# Reading a nanobody interface with a WXG100 protein

The starting design is a 123-residue nanobody that lies along a helical stretch and a neighbouring loop of its target, a WXG100 family type VII secretion protein from Propionibacteriales.

Target sequence: MAGARIEDLHALYTTLQRSMQETDTMITNVDASLTQANEEWQSAGAAQFNESWVQFKQTLTNLCQAFAGAGTDVAFQHNKFAEGAKEQDKHPVLSPLTSPR

Starting design: EVQLLESGGGEVQPGGSLRLSCAASGFTFSKFYMSWYRQAPGKQREWVSTIDLNGDIMYAESVKGRFTISRDNAKNTLYLQMSSLRAEDTAVYYCAKLPGFGGGNLDRLKEYWGQGTLVTVKP

Backbone model:
């Protein structure tokens, strides 16, 4: 029972970490594609899209940070359950997540 | 404006002790996880320890039993008591405010880092 719940918290932490990394990759990929497009795309529409992307990128950055915060919360719970059950040998300490953004 | 200012670093012999402090301002200190990280020359920044709002604590395995994190919410100050210091503990030590999940205030999402304090353990 306790071991199964601890493993579930570890899996959730891993999922949150992956989600954080995927958000970061999403931003990087759009930035790269936009940079390439901007070499020739110089209309009023391009200017408006580039301005909008700056604002949307801030939203994605906030999401990336939220995943880091959520992963940190789960890591703390995981570590507390492992310690309370005296199962730290089976469930090594999970570190906080920090946002790449 | 969030500010974190570390102090207390210095040179020490192996087996010695140091106490690091981090003065925090610009946010409600008692509402956040607070952490210590360190970065040795040529290495990536490494997590050391975190303390939560309720005083519950996590340590990296490499420092467990030798380092003690604590906080004084009345003084907005985070501490790291280091003992049994080893050469591999040589690093710049950073205080960090990390995002916490919950609350709904977007300011809670941003990470903030101090400028660091150097700890040198002589060979």
């Amino acid at each position: 029972m306790a071991g199964a719940r601890i493993e579930d918290l570890h899996a959730l932490y891993t999922t949150l970490q992956r989600s954080m990394q995927e958000t970061d990759t999403m931003i990087t990929n759009v930035d790269a594609s936009l940079t390439q497009a901007n070499e020739e795309w110089q209309s009023a529409g391009a200017a408006q899209f580039n301005e909008s992307w700056v604002q949307f990128k801030q939203t994605l950055t906030n999401l990336c940070q939220a995943f880091a915060g959520a992963g940190t919360d789960v890591a703390f719970q995981h570590n507390k359950f492992a310690e309370g059950a005296k199962e730290q040998d089976k469930h090594p300490v999970l570190s906080p997540l920090t946002s790449p953004r | 404006e969030v500010q974190l200012l570390e102090s207390g670093g210095g040179e020490v012999q192996p087996g010695g002790s140091l106490r690091l402090s981090c003065a925090a301002s610009g946010f409600t200190f008692s509402k956040f996880y607070m952490s210590w990280y360190r970065q040795a020359p040529g290495k990536q920044r490494e997590w050391v320890s975190t303390i939560d709002l309720n005083g519950d604590i996590m340590y990296a395995e490499s420092v467990k039993g030798r380092f003690t994190i604590s906080r004084d919410n009345a003084k907005n100050t985070l501490y790291l008591q280091m003992s049994s210091l080893r050469a591999e503990d040589t690093a710049v030590y950073y205080c960090a405010k990390l995002p916490g999940f919950g609350g709904g205030n977007l300011d809670r999402l941003k990470e903030y880092w101090g400028q660091g304090t150097l700890v040198t353990v002589k060979p």

All structures and substitution effects here come from computer predictions rather than measurements. Residues are numbered sequentially along each chain, without an antibody numbering scheme.

The nanobody's three binding loops, CDR1 to CDR3, meet the helix. Binder Tyr33 hydrogen bonds to target Asp73, and binder Thr50, Asp52, Asp56 and Met58 surround target Phe76. Binder Pro99, Phe101 and Leu109 cover the preceding helical turns, while binder Tyr37, Trp47, Leu98, Glu111 and Trp113 meet the target loop between Val93 and Ser99.

Every substitution is in the binder. Each mutant is built from and compared with the reference, the best design so far.

## CDR2 and the far end of CDR3

Problem: Asp52 rests against target Phe76, while Glu111 touches target Thr98 and hydrogen bonds to the Ser99 backbone. Are aspartate 52 to glutamate and glutamate 111 to leucine tolerated without loss of predicted affinity?

Solution: No, predicted affinity falls sharply. The mutant has no reliable modelled placement, so its contacts cannot be read, and either substitution could be responsible.

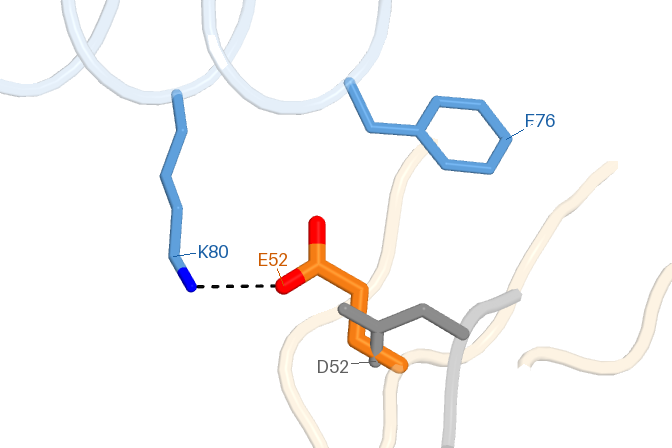
Aspartate 52 to glutamate beside target Phe76 and Lys80, with the old side chain gray, the new one orange and target residues blue. The close-ups each come from a single predicted structure, whose polar contacts are dashed; a bond that most other predictions lack is treated as absent in the text.

Problem: Would you keep or drop aspartate 52 to asparagine, at the same contact with target Phe76?

Solution: Keep it; predicted binding improves, and this mutant becomes the reference. Asn52 still lies against Phe76. An amide of similar size may be easier to shelter beside an aromatic ring than a charged carboxylate.

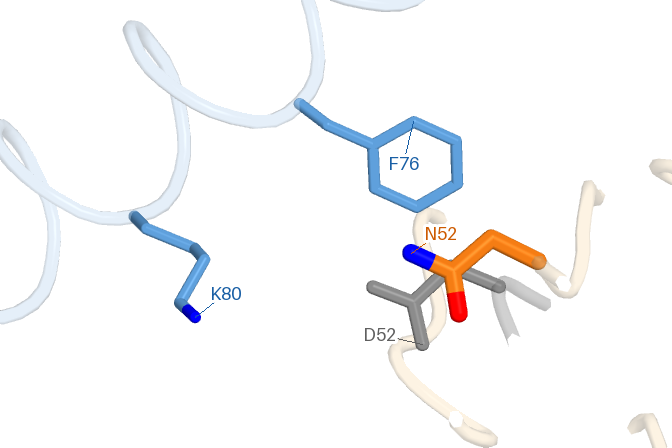
Aspartate 52 to asparagine, with target Phe76 and Lys80.

Problem: Leu106 has no stable target contact, and Lys110 grazes target Gln65. Should you prioritize leucine 106 to glutamine with lysine 110 to tyrosine?

Solution: No, deprioritize it; predicted binding falls. Gln106 stays out of contact, while Tyr110 hydrogen bonds to target Gln58 and leans on Gln65. Binder Glu111 loses its bond to the target Ser99 backbone, which may outweigh those gains.

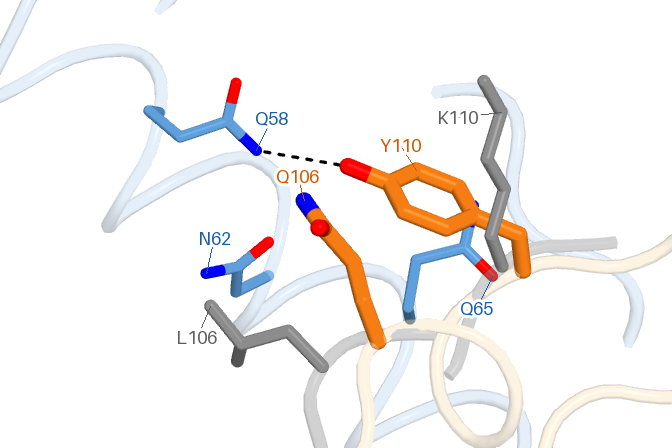
Lysine 110 to tyrosine and leucine 106 to glutamine, with target Gln58, Asn62 and Gln65.

Problem: Is leucine 106 to glycine, which removes that unengaged side chain, tolerated?

Solution: Yes, with predicted affinity about unchanged, so the reference stands. Gly106 only brushes target Asn62 and Gln65, suggesting that this position contributes little.

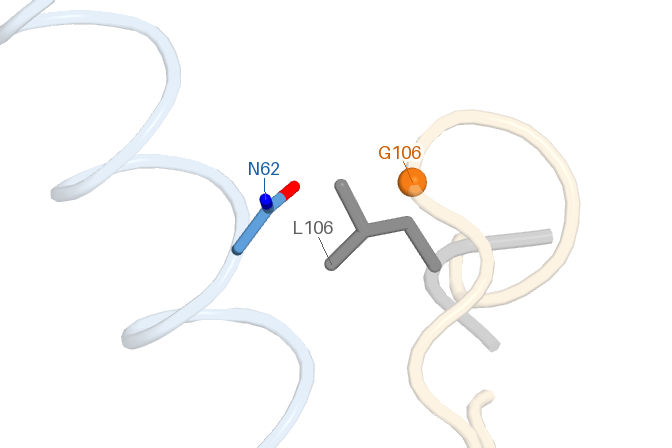
Leucine 106 to glycine, with target Asn62.

Problem: Asn54 makes no lasting contact, while Leu109 lies against target Asn62, Gln65 and Ala66. Would you keep or drop asparagine 54 to aspartate with leucine 109 to phenylalanine?

Solution: Drop it; modelled binding suffers. Asp54 remains unengaged and Phe109 loses target Asn62, although binder Phe101 gains contact with target Asp73. The ring at 109 may fit less well than leucine, but its effect is not isolated.

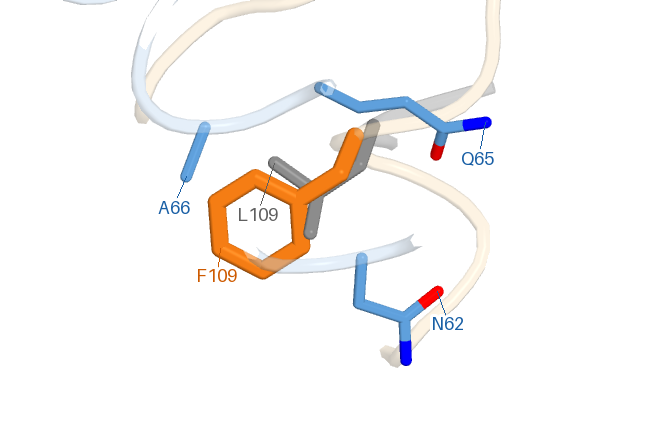
Leucine 109 to phenylalanine, with target Asn62, Gln65 and Ala66.

## The helix face around target Asp73 and Phe76

Problem: Tyr33 touches target Thr72 and hydrogen bonds to Asp73; Leu109 covers target Asn62, Gln65 and Ala66. Should you prioritize tyrosine 33 to alanine with leucine 109 to tyrosine?

Solution: There is no particular reason to; predicted binding is about the same, and neither substitution is carried forward. Ala33 has no stable contact, and Tyr109 merely skims target Gln65. The contacts do not explain why these losses cost so little.

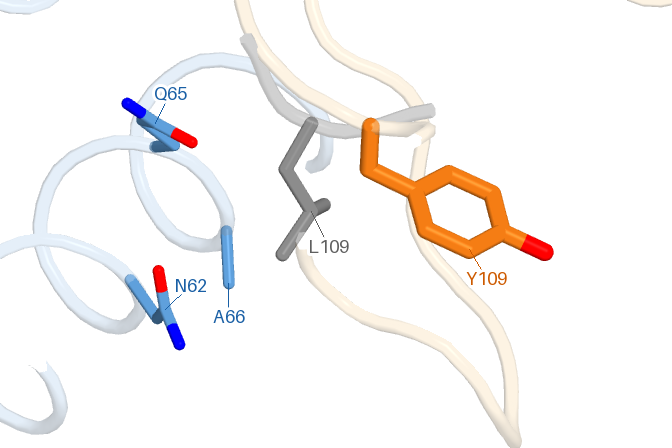
Leucine 109 to tyrosine, with target Asn62, Gln65 and Ala66.

Problem: Thr50 touches target Phe76, and Met58 spans target Ala75, Phe76 and Asn79. Are threonine 50 to isoleucine and methionine 58 to leucine tolerated?

Solution: No, predicted affinity drops. Ile50 adds target Pro96, and binder Lys64 forms a salt bridge with target Glu83, but Leu58 misses target Ala75. Methionine's longer, unbranched chain may suit this patch better, though either substitution could carry the cost.

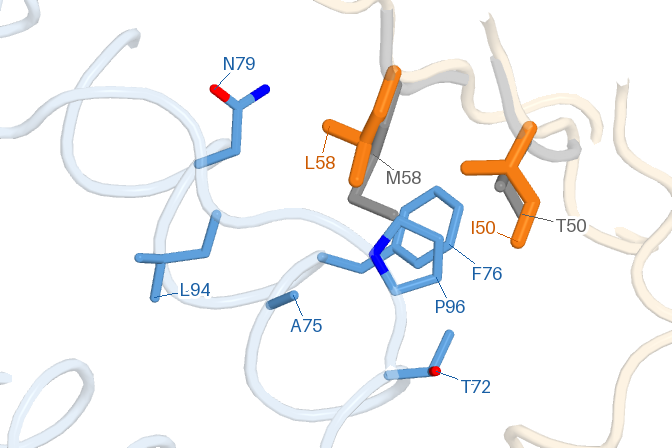
Methionine 58 to leucine and threonine 50 to isoleucine, with target Ala75, Phe76, Asn79 and Pro96.

Problem: Leu53 has no consistent partner, and Phe101 rests on target Ala70. Would you keep or drop leucine 53 to aspartate with phenylalanine 101 to glycine?

Solution: Keep it; computed binding improves, and both substitutions enter the reference. Asp53 stays unengaged, while the Gly101 backbone hydrogen bonds to target Asp73. Removing the ring plausibly lets CDR3 settle against the helix, although Asp53 may also contribute.

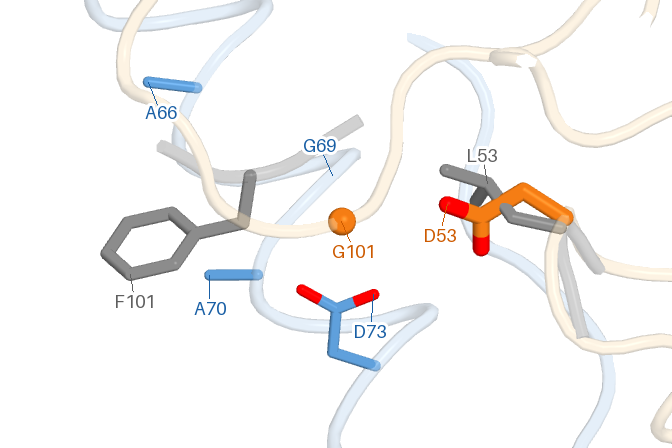
Phenylalanine 101 to glycine and leucine 53 to aspartate, with target Ala66, Gly69, Ala70 and Asp73.

Problem: Asp56 touches target Phe76. Should you prioritize aspartate 56 to phenylalanine when choosing which binders to make?

Solution: No; binding is expected to fall. Phe56 contacts target Phe76 and Lys80, while binder Met58 trades target Ala75 for Pro96. That shift, or the loss of a negative charge near Lys80, may be the cause.

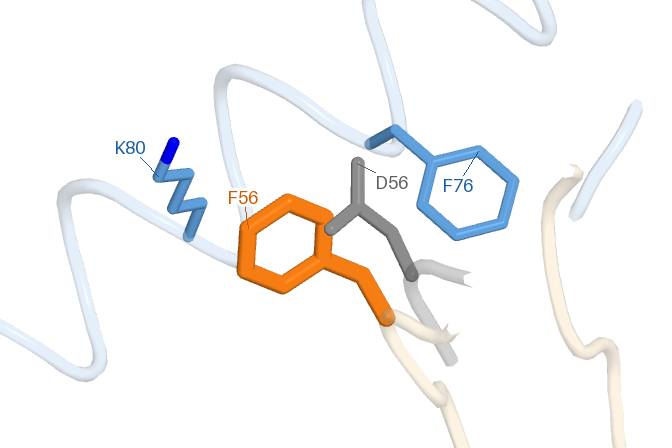
Aspartate 56 to phenylalanine, with target Phe76 and Lys80.

Problem: Tyr59 only just reaches target Val93. Is tyrosine 59 to isoleucine tolerated?

Solution: Yes, predicted affinity is essentially unchanged, and the reference retains tyrosine. Ile59 makes the same glancing contact, as fits a peripheral position.

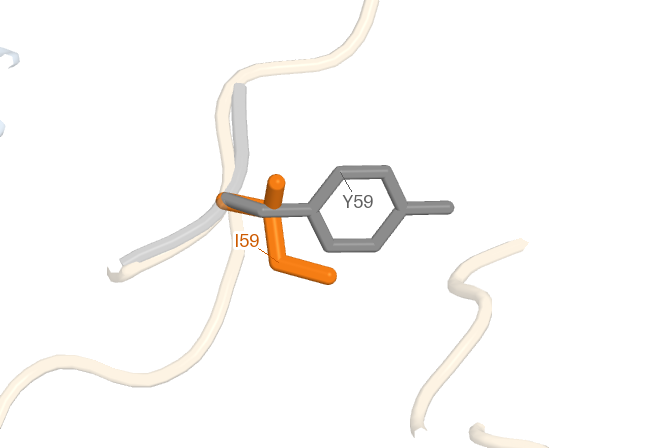
Tyrosine 59 to isoleucine, with no target residue close enough to draw.

Problem: Tyr33 contacts target Thr72 and Phe76 and hydrogen bonds to Asp73; Asn52 also meets target Phe76. Would you keep or drop tyrosine 33 to arginine with asparagine 52 to valine?

Solution: Drop it; predicted binding suffers greatly. Arg33 forms a salt bridge with target Asp73 and bonds to the Gly69 backbone, but leaves Phe76. Val52 still touches that ring, whereas binder Asp56 loses it and Met58 loses target Ala75. The new polar bonds apparently cannot offset looser packing around Phe76.

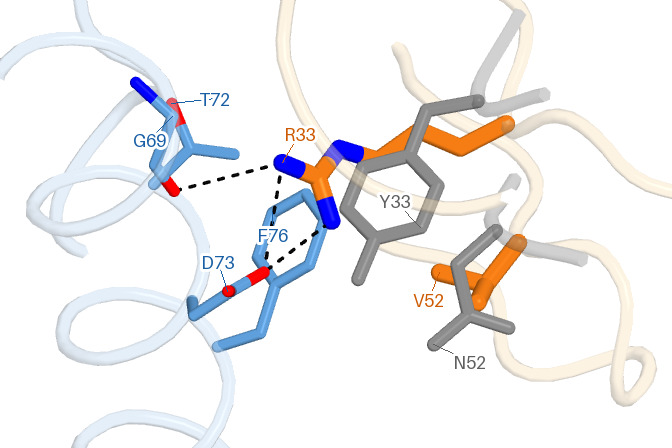
Tyrosine 33 to arginine and asparagine 52 to valine, with target Gly69, Thr72, Asp73 and Phe76.

Problem: Met58 covers target Ala75, Phe76 and Asn79, and the Gly101 backbone bonds to target Asp73. Should you prioritize methionine 58 to threonine with glycine 101 to arginine?

Solution: No, deprioritize it; modelled binding falls steeply. Thr58 misses target Ala75, Arg101 only grazes target Asp73, and binder Tyr33 no longer packs against that aspartate. Shortening one side chain and enlarging the other may disturb both patches.

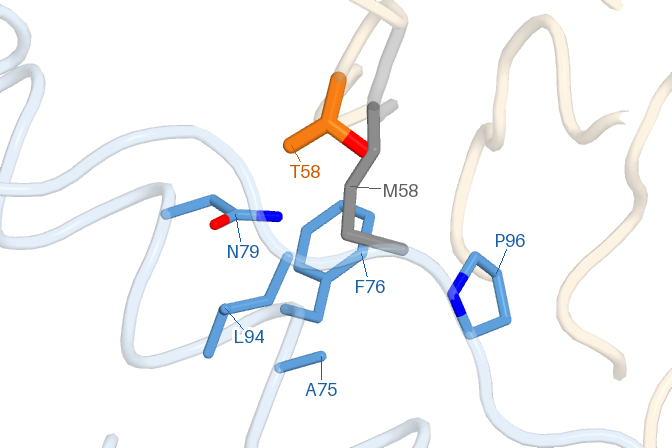
Methionine 58 to threonine, with target Ala75, Phe76 and Asn79.

Problem: Ile57 brushes target Phe76, and Gly101 bonds through its backbone to target Asp73. Are isoleucine 57 to threonine and glycine 101 to phenylalanine tolerated?

Solution: No, predicted affinity declines. Thr57 keeps the light contact. Phe101 lies across target Gly69, Ala70 and Asp73 without the backbone bond, suggesting that ring packing is a poor exchange, though Thr57 may share the cost.

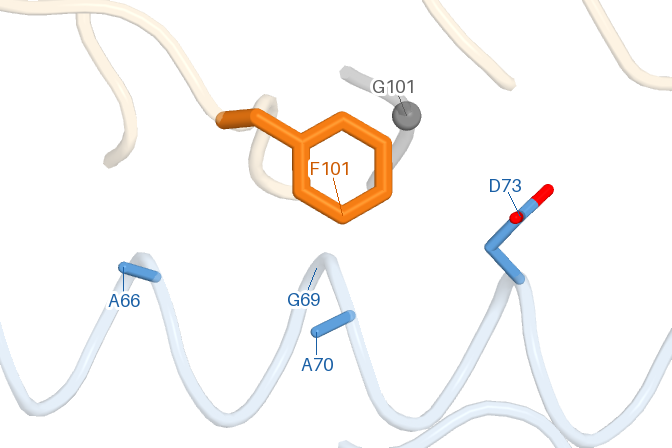
Glycine 101 to phenylalanine, with the old binder laid onto the new pose beside target Ala66, Gly69, Ala70 and Asp73.

## The target loop and the adjoining helix

Problem: Leu98 rests on target Pro96, and Leu109 on target Gln65 and Ala66. Would you keep or drop leucine 98 to valine with leucine 109 to phenylalanine?

Solution: Drop it; computed binding weakens. Val98 loses target Pro96 and scarcely reaches Thr98, while Phe109 adds target Gly69. Valine may be too short, but Phe109 also appears in an earlier weaker mutant.

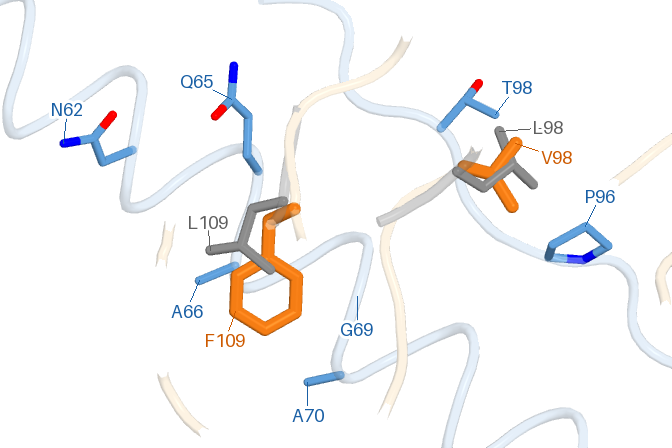
Leucine 109 to phenylalanine and leucine 98 to valine, with target Gln65, Ala66, Gly69, Pro96 and Thr98.

Problem: Thr50 meets target Phe76, and Met58 meets target Ala75, Phe76 and Asn79. Should you prioritize threonine 50 to tyrosine with methionine 58 to histidine?

Solution: No; predicted binding falls a long way. Tyr50 reaches target Ser95 and Pro96 and hydrogen bonds to Asn79 and the Leu94 backbone. His58 bonds to target Glu83 but loses Ala75. The added contacts do not explain the decline; crowding or the cost of burying polar groups might.

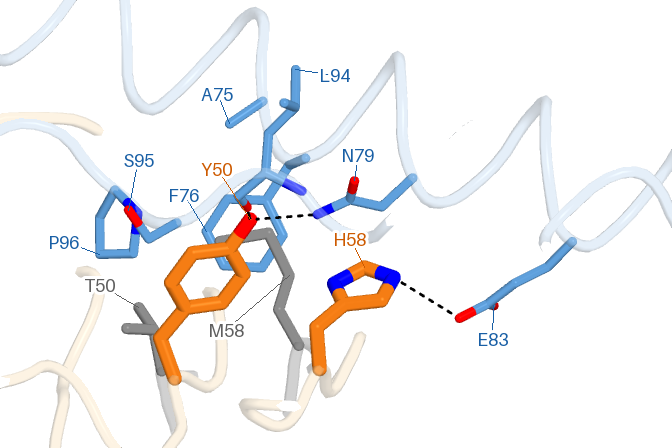
Methionine 58 to histidine and threonine 50 to tyrosine, with target Ala75, Phe76, Asn79, Glu83 and Leu94.

## CDR3 and the interface rim

Problem: Lys110 lightly touches target Gln65. Is lysine 110 to arginine tolerated?

Solution: Yes, with predicted affinity about level, so the reference stays. Arg110 preserves both the positive charge and the faint contact, which probably explains the similarity.

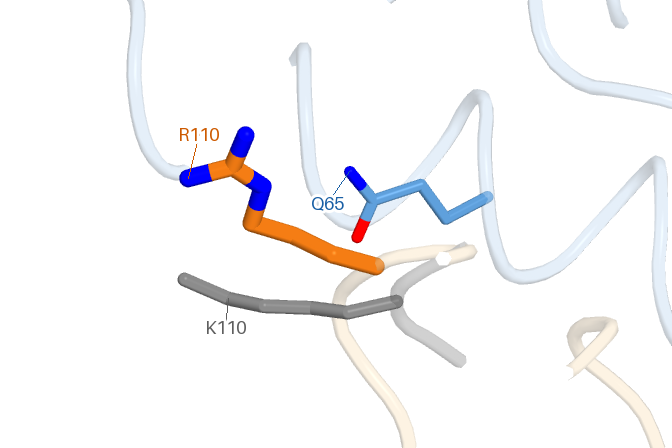
Lysine 110 to arginine, with target Gln65.

Problem: Neither Phe29 nor Arg108 consistently touches the target. Would you keep or drop phenylalanine 29 to leucine with arginine 108 to tyrosine?

Solution: Keep it; predicted binding improves, and both substitutions join the reference. Neither new residue makes a stable contact, so direct interactions do not explain the gain. An effect on loop shape is possible.

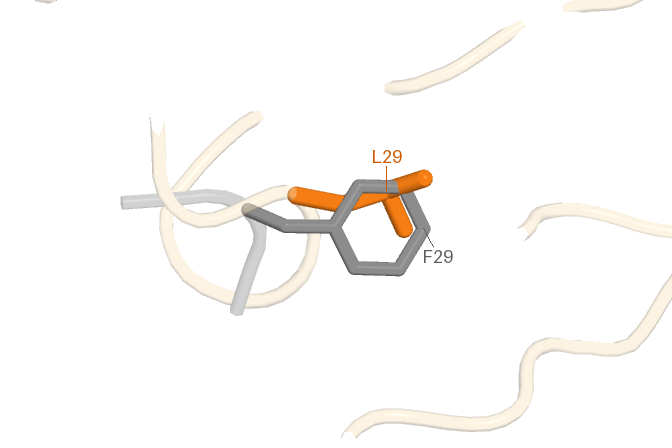
Phenylalanine 29 to leucine, with no target residue near enough to show.

Problem: In this reference, Gly101 only grazes target Asp73. Should you prioritize glycine 101 to tyrosine?

Solution: No, deprioritize it; expected binding falls. Tyr101 covers target Ala66, Gly69 and Ala70 and hydrogen bonds to Asp73. Binder Pro99 gains target Gln65, while binder Met58 loses target Ala75. This lone substitution suggests that bulk at 101 shifts how the nanobody sits, consistent with the phenylalanine and arginine mutants.

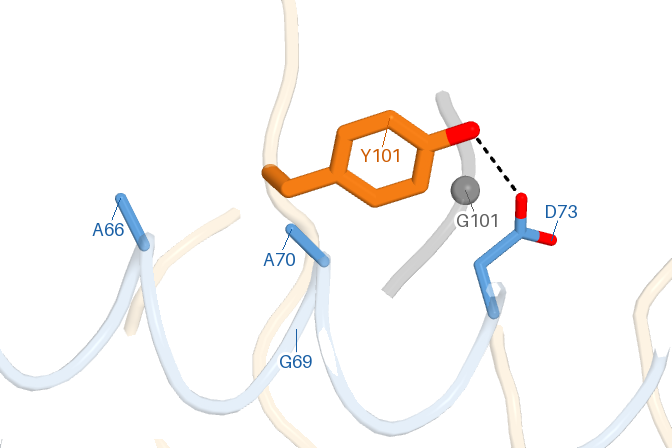
Glycine 101 to tyrosine, with the old binder laid onto the new pose beside target Ala66, Gly69, Ala70 and Asp73.

## The whole interface

The best design carries phenylalanine 29 to leucine, aspartate 52 to asparagine, leucine 53 to aspartate, phenylalanine 101 to glycine and arginine 108 to tyrosine. Its interface is confidently modelled, and its predicted binding is far better than the starting design's.

Final design: EVQLLESGGGEVQPGGSLRLSCAASGFTLSKFYMSWYRQAPGKQREWVSTINDNGDIMYAESVKGRFTISRDNAKNTLYLQMSSLRAEDTAVYYCAKLPGGGGGNLDYLKEYWGQGTLVTVKP

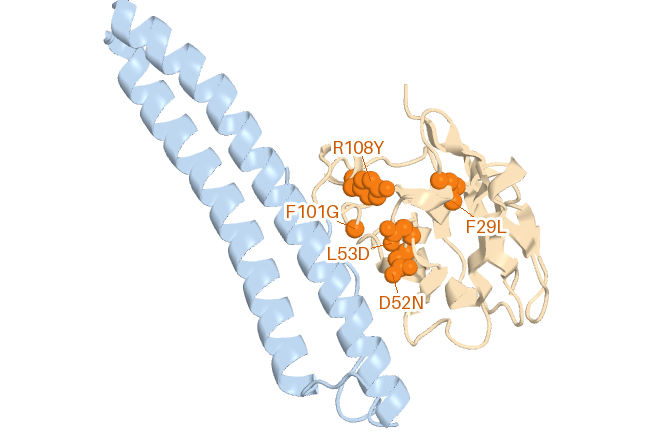
The final complex, with the target pale blue, the binder pale orange and side chains that differ from the start as orange spheres.

The predictions favor a close fit around target Phe76, supplied by binder Tyr33, Thr50, Asn52, Asp56 and Met58. Single substitutions support a neutral amide over aspartate at 52, and aspartate over phenylalanine at 56. Paired substitutions more tentatively support a small residue at 50 and flexible methionine at 58, whose contact with target Ala75 disappears in several weaker mutants. Tyr33 also bonds to target Asp73, although one paired mutant does without it.

Along the helix, the predictions favor glycine at binder position 101, with leucine a reasonable choice at 109. The target loop is held by the binder's hydrophobic Trp47, Leu98 and Trp113, and by Glu111 bonding to the target Ser99 backbone. Binder Leu29 and Tyr108 are favored as a pair, and Asp53 alongside Gly101, while positions 59 and 106 allow some variation.

The predictions argue against bulk at binder position 101, rings at both 50 and 58, and substitutions that cost Glu111 its hydrogen bond. Against this target, extra contacts often accompany weaker predicted binding when they displace existing ones.